Student: What surface does this minibinder cover on its target, the antitoxin SocA-like Panacea domain-containing protein from Ignavibacteria?

Target: MKLSREREKLLNAIIFFCNNTKHCYKLKLMKLLYYLDFWHFKETGRSVTGLTYRAWDKGTVPTKVYWEIDPPNNPDDLKEFLYVEEEVYDEITGKKKFNIKAKKDFNEKIFTKREIEILKRIVEVFYDARGDLMKDATHLRNAPWDKTIKEKGKNAEIDYLLALDDESNSLTPDIVKDKILFDKQNREVLDSL

Starting binder: SEEFEAQKDKVMLAIKLSLQDLVEDGIPLDALKKVMAENIKLVAEIFGFDLEDFAEVAEELNNFEGSVDGFIDEAVKGVSAAVSAAYKKNRAAQ

Predicted structure:
Amino acid sequence: MKLSREREKLLNAIIFFCNNTKHCYKLKLMKLLYYLDFWHFKETGRSVTGLTYRAWDKGTVPTKVYWEIDPPNNPDDLKEFLYVEEEVYDEITGKKKFNIKAKKDFNEKIFTKREIEILKRIVEVFYDARGDLMKDATHLRNAPWDKTIKEKGKNAEIDYLLALDDESNSLTPDIVKDKILFDKQNREVLDSL
Amino acid sequence: SEEFEAQKDKVMLAIKLSLQDLVEDGIPLDALKKVMAENIKLVAEIFGFDLEDFAEVAEELNNFEGSVDGFIDEAVKGVSAAVSAAYKKNRAAQ
């Protein structure tokens, strides 16, 4: 099966998170992916996975992956890397959660050194955090989710440029906009070789 | 001017960050040189300077020998100096 670079990184990042955190259920996984892409973007001006995130009540949700994780919707590439188990955690209410299990070994070789460092930092910080408690951190005042809700409303796409804190970060939106211009030209040059 | 220096610093940092991504992705020196040759053209366009004002730095970077990190350092330093020299030249012509 041939996967894009971003898709392969996504599936391997899920494996890494499932194997290296507690409580790696669907909602926690969505937040771990958010930190991967937005922390990397804050440092570099590019994401790891290329996912689109939306401002849902549940938090900053990569909506494509959110739906793919539900077992009826599992695409073939995802099924080769992981499987999802339904668990009832409150028998009185019938509430369920989706436990995600790895089927393949983590392939470190597809990641940059920086991506590996960020993956490790995320699991160190959030090892035993529960998904509901992580929602509070993503909804902090002036976080990307909060700004998106106030400026565009619920369910709006969260702009990656909102990862850039202009008070304490030398990597500003204006610099990243120029960087993207050179990134586009550089990609065109490299494709022509 | 202070506005010119700010724009120059912004553009040069953008180039540095873009080239650093390519190094992290494992792009070899020969390809970085070709990327940088096109970057120089875009820099001249952004500032409205004659491309010939960058001919010397373009040749120096094409002939560079060393590490990819060393190349980025020399490219940023060399092109920044060429932008400053072109700016000074255009002011003297007024």

Tutor: Its first two helices lie along a target helix running from about Asp174 to Leu190, surrounding target Phe182 and reaching toward a basic patch that includes target Arg5 and Arg46. Every structure and outcome here is a computed view of the interface, not a measurement. Each variant is compared with the parent, the best design so far.

Student: What does Ile15→Leu do in the binder's first helix?

Tutor: It is computed to be favorable and becomes the parent. Either side chain rests against target Phe182, but binder Ala14 now also reaches that ring, and binder Asn39 adds a backbone hydrogen bond to target Gln185. Leucine's different branching may let its neighbors settle closer.

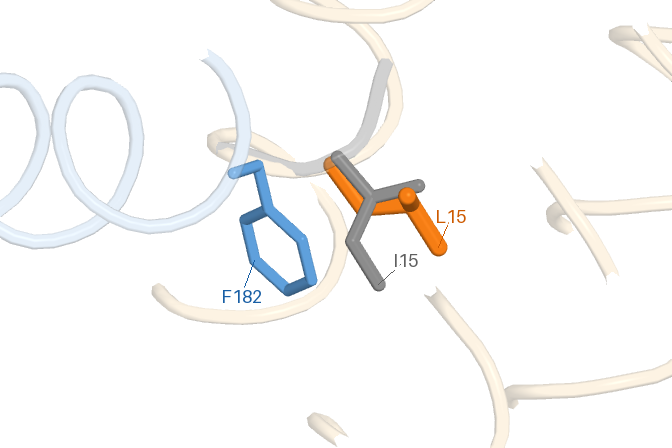
Ile15→Leu beside target Phe182, with the old side chain gray, the new one orange and target residues blue. These views use one predicted model apiece and draw its polar contacts as dashes; some don't hold up in repeat predictions, and the text doesn't count them.

Student: And Gln7→Arg with Asn62→Ser?

Tutor: That pair is computed to be unfavorable. Arg7, in the first helix, forms a salt bridge with target Asp178 where glutamine had no lasting contact, while position 62 in the third helix stays unengaged. However, binder Glu24 loses its bridge to target Arg114, and binder Asn39 its bonds to target Gln185, which may outweigh the gain.

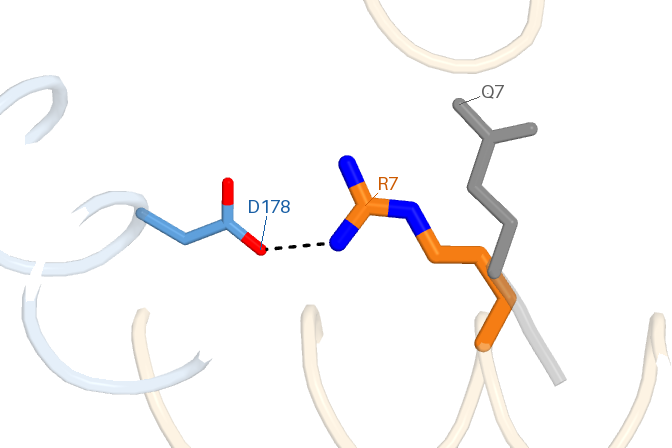
Gln7→Arg with target Asp178.

Student: What about Ala14→Met plus Lys34→Pro?

Tutor: This variant is computed to be strongly unfavorable. In the parent, Ala14 nestles against target Asp178, Lys179 and Phe182, and Lys34 touches target Leu193. The variant cannot be placed reliably. Methionine might crowd a tight site, or proline might disrupt the second helix.

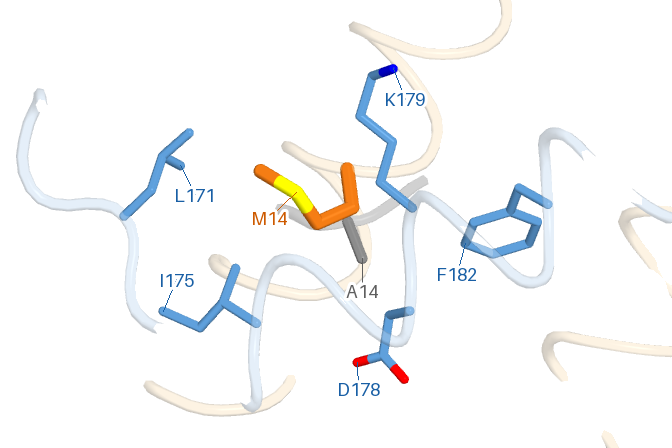
Ala14→Met among target Leu171, Ile175, Asp178, Lys179 and Phe182.

Student: How do Ser18→Ala and Leu42→Ile fare?

Tutor: Together they are computed to be unfavorable. Without its hydroxyl, position 18 merely brushes target Asp183 and Asn186 instead of hydrogen bonding to them. In the second helix, Ile42 keeps leucine's contacts with target Phe182 and Gln185 but misses Leu181. Either loss could matter.

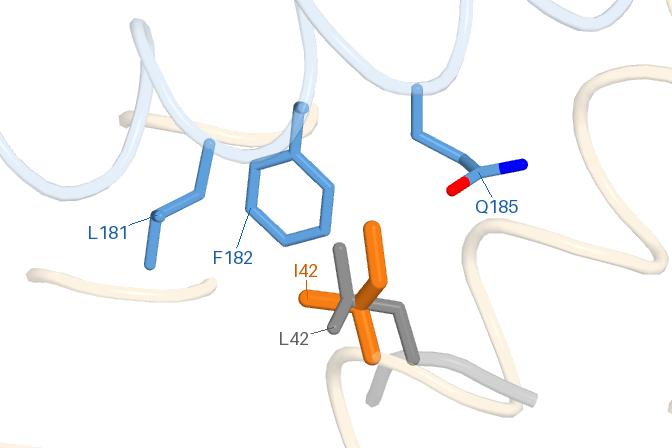
Leu42→Ile near target Leu181, Phe182 and Gln185.

Student: What happens with Leu22→Val and Asn39→Arg?

Tutor: The result is computed to be unfavorable. The shorter Val22 still meets target Asn186 but no longer Leu190. Arg39 preserves asparagine's bonds to target Gln185 and Asn186 and adds one to the Phe182 backbone, yet binder Val35 separates from target Asn186. Poorer packing is a plausible cause, though neither change is isolated.

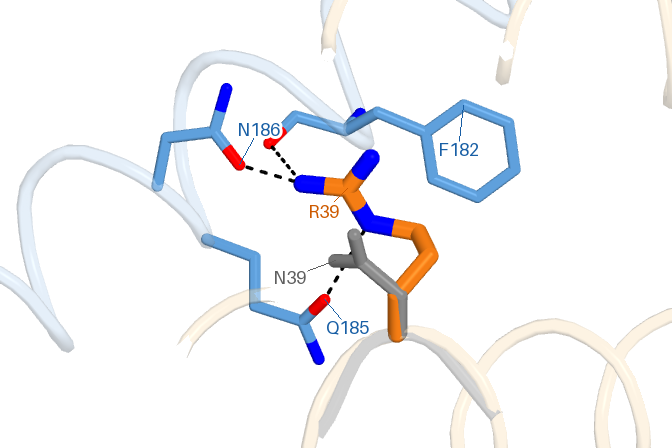
Asn39→Arg with target Phe182, Gln185 and Asn186.

Student: And Leu15→Glu together with Asp25→Glu?

Tutor: These changes are computed to be unfavorable. Glu15 still lies against target Phe182, putting a charge where a hydrocarbon probably fits better. Glu25, late in the first helix, keeps the bridge to target Arg46 but trades target Arg5 for Arg187. Binder Asn39 also loses part of its hydrogen bonding.

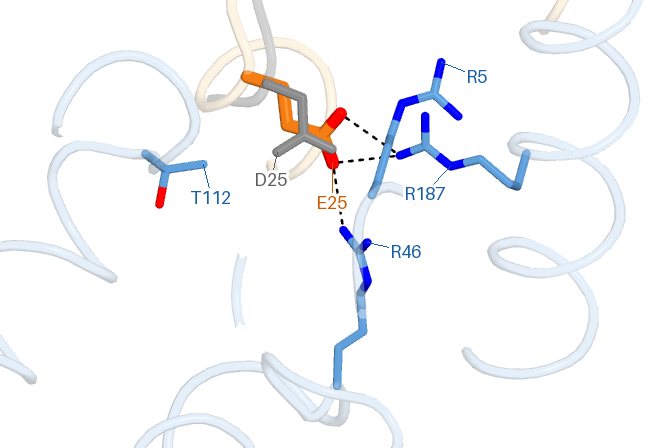
Asp25→Glu amid target Arg5, Arg46, Thr112 and Arg187.

Student: What comes of Leu13→Ala with Glu24→Arg?

Tutor: The combination is computed to be favorable, and both changes carry forward. Ala13 touches target Ile175, as leucine did. Position 24 exchanges its bridge to target Arg114 for bridges to target Glu43 and Glu117, despite sitting near the target's positive Arg114 and Arg121. Binder Asp21 picks up target Arg114, while binder Asp25 lets go of target Arg46. The charges find new partners, but either change could account for the gain.

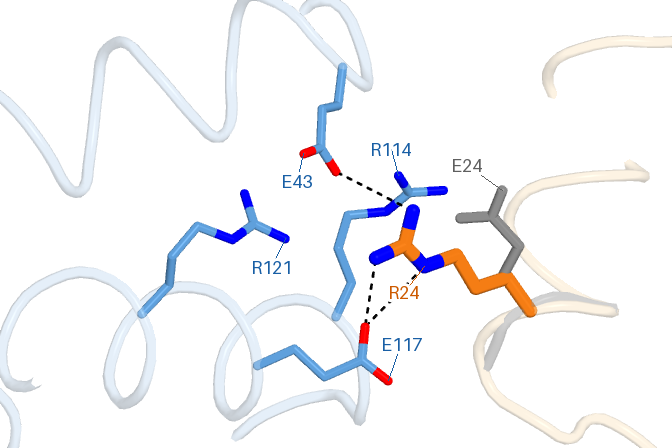
Glu24→Arg with target Glu43, Arg114, Glu117 and Arg121, the old binder overlaid on the new pose.

Student: How about Asp21→Ser and Asp73→Lys?

Tutor: They are computed to be unfavorable by a wide margin. Asp21, in the first helix, bridges target Arg46, Arg114 and Lys179, whereas serine only grazes target Asp136 and Lys179. Position 73 in the fourth helix has no persistent contact either way. Removing an acid from that basic cluster is the likelier cause.

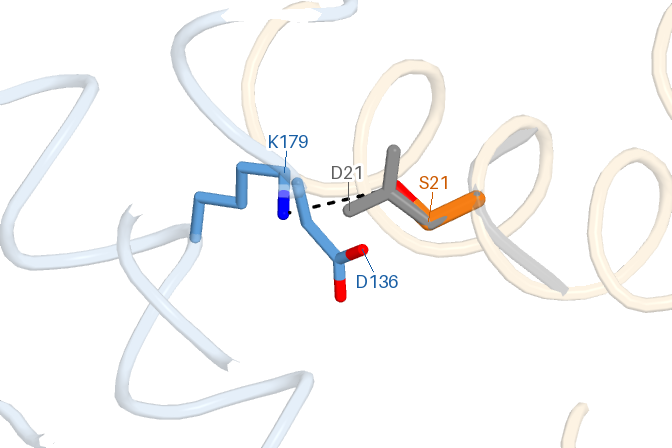
Asp21→Ser with target Asp136 and Lys179, the old binder superimposed on the new pose.

Student: What does Asp25→Asn do alone?

Tutor: It is computed to be strongly unfavorable. In this parent, Asp25 leans on target Thr112 and hydrogen bonds to the backbone of target Arg114. Asparagine holds neither, and binder Ala13, Asp21 and Leu22 lose contact too. Since the side chains are similar in size, the carboxylate itself appears important, even without a salt bridge.

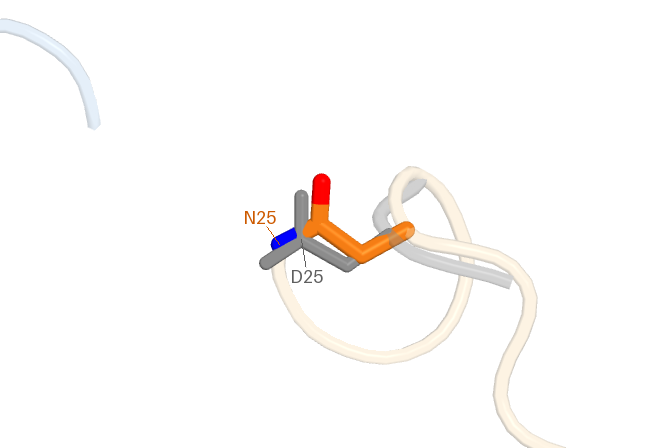
Asp25→Asn, with the old binder overlaid on the new pose and no target residue near enough to draw.

Student: And Asp21→Asn combined with Leu22→Met?

Tutor: That variant is computed to be very unfavorable. Met22 retains leucine's contacts with target Asn186 and Leu190, but Asn21 gives up aspartate's salt bridges and only skims target Leu140 and Lys179. Binder Arg24 also parts from target Glu117. This again suggests that position 21 needs its charge, though methionine may contribute.

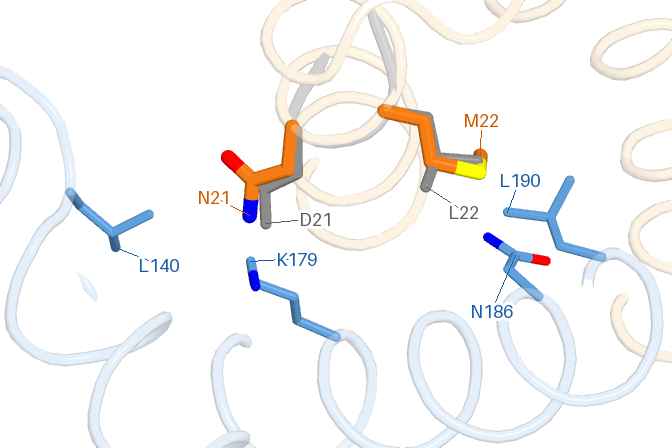
Asp21→Asn and Leu22→Met with target Leu140, Lys179, Asn186 and Leu190, the old binder placed on the new pose.

Student: What about Leu15→Val with Arg24→Glu?

Tutor: This pair is computed to be favorable and gives the new parent. Val15 stays against target Phe182, and Glu24 leaves the target's acids to bridge Arg114 again. Binder Asp21 gains a backbone hydrogen bond with target Arg46, and binder Ser18 bonds to the backbone of target Asp183. Position 24 has now switched both ways in favorable variants, each time alongside another change, so neither charge is clearly preferred.

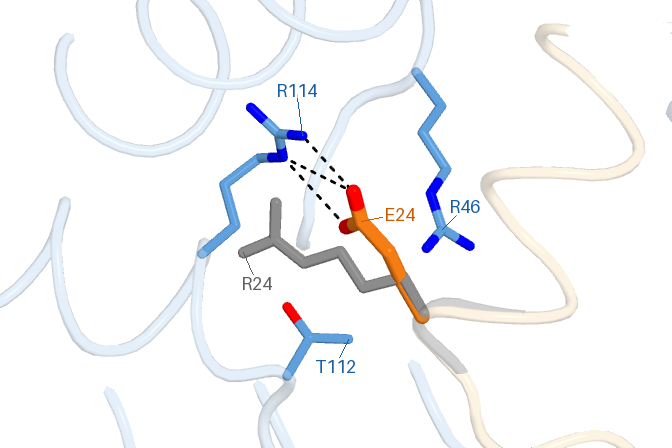
Arg24→Glu with target Arg46, Thr112 and Arg114, the old binder overlaid on the new pose.

Student: How does Gln7→Arg do with Glu74→Ala?

Tutor: The outcome is computed to be unfavorable. Arg7 again bridges target Asp178, which glutamine does not engage, while binder Lys10 shifts its bridge from that residue to target Asp174. Position 74, in the fourth helix, remains without a stable partner. Arginine may simply compete for an acid already in use.

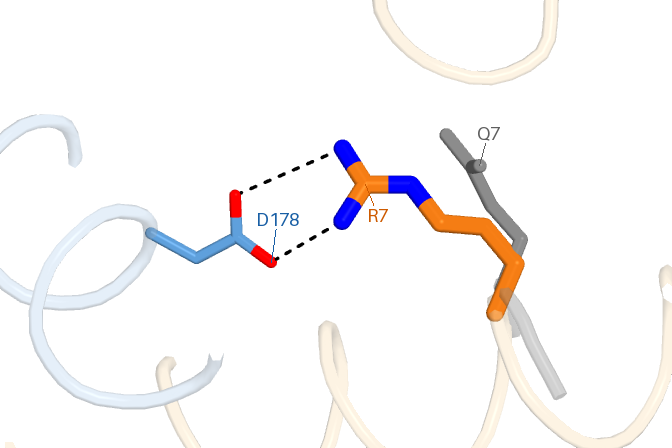
Gln7→Arg beside target Asp178.

Student: And Glu2→Lys?

Tutor: It is computed to be roughly neutral, so the parent stays. Neither side chain, at the start of the first helix, holds onto the target, which probably explains why reversing the charge matters little.

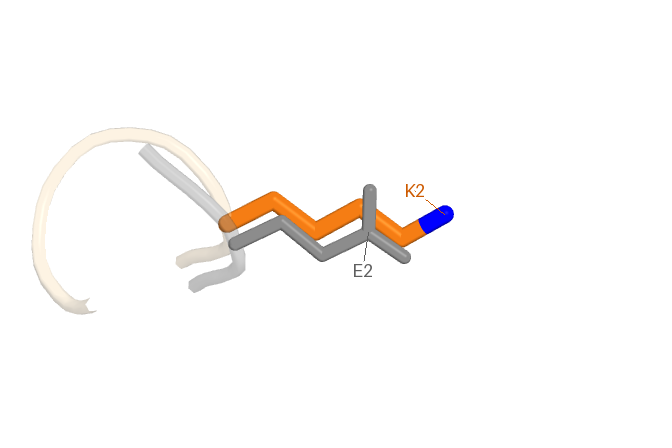
Glu2→Lys, with no target residue close enough to show.

Student: What follows from Ala14→Phe plus Asp21→Glu?

Tutor: Those changes are computed to be highly unfavorable. The parent's Ala14 fits against target Asp178 and Lys179, and its Asp21 bridges target Arg46 and Lys179. No dependable arrangement emerges for the variant, so contacts cannot explain the result. The ring may be too bulky, or the longer acid may misplace its charge.

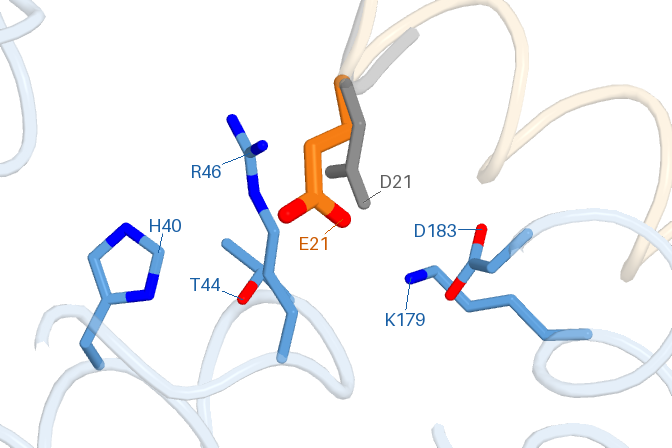
Asp21→Glu with target His40, Thr44, Arg46, Lys179 and Asp183, the variant overlaid on the parent's pose.

Student: What about Glu2→Lys with Ala13→Glu?

Tutor: The pair is computed to be about neutral and is not kept. Position 2 remains unengaged, and Glu13 touches target Ile175 as alanine does, perhaps using its carbon stem while the charge faces water.

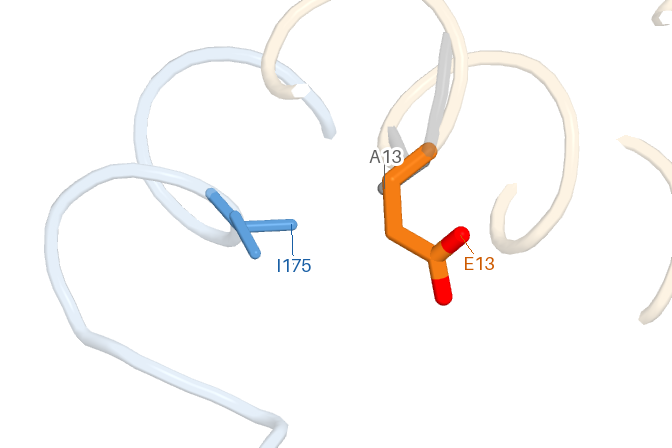
Ala13→Glu next to target Ile175.

Student: Which design is best overall?

Tutor: The current parent, computed to be far more favorable than the start, with a confidently predicted interface. Its net changes are Leu13→Ala and Ile15→Val.

Final binder: SEEFEAQKDKVMAAVKLSLQDLVEDGIPLDALKKVMAENIKLVAEIFGFDLEDFAEVAEELNNFEGSVDGFIDEAVKGVSAAVSAAYKKNRAAQ

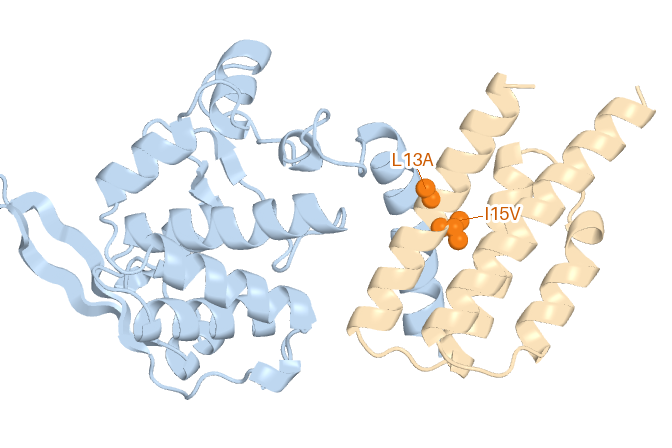
The whole final complex, with the target pale blue, the binder pale orange and side chains that differ from the start as orange spheres.

Student: What does this target want from a binder?

Tutor: The predictions favor hydrophobic side chains around target Phe182, supplied by binder Val11, Val15, Leu42, Val43 and Ile46, with binder Leu22, Ile27 and Val35 covering target Leu190. They favor compact polar residues, binder Ser18 and Asn39, for hydrogen bonds to target Asp183, Gln185 and Asn186, and aspartates at binder positions 21 and 25 facing the basic patch. Binder positions 2, 13 and 24 appear more tolerant.

They disfavor neutralizing binder Asp25. On evidence from paired changes only, they also disfavor replacing binder Asp21, enlarging Ala14, or placing arginine at position 7, glutamate at 15 or proline in the second helix.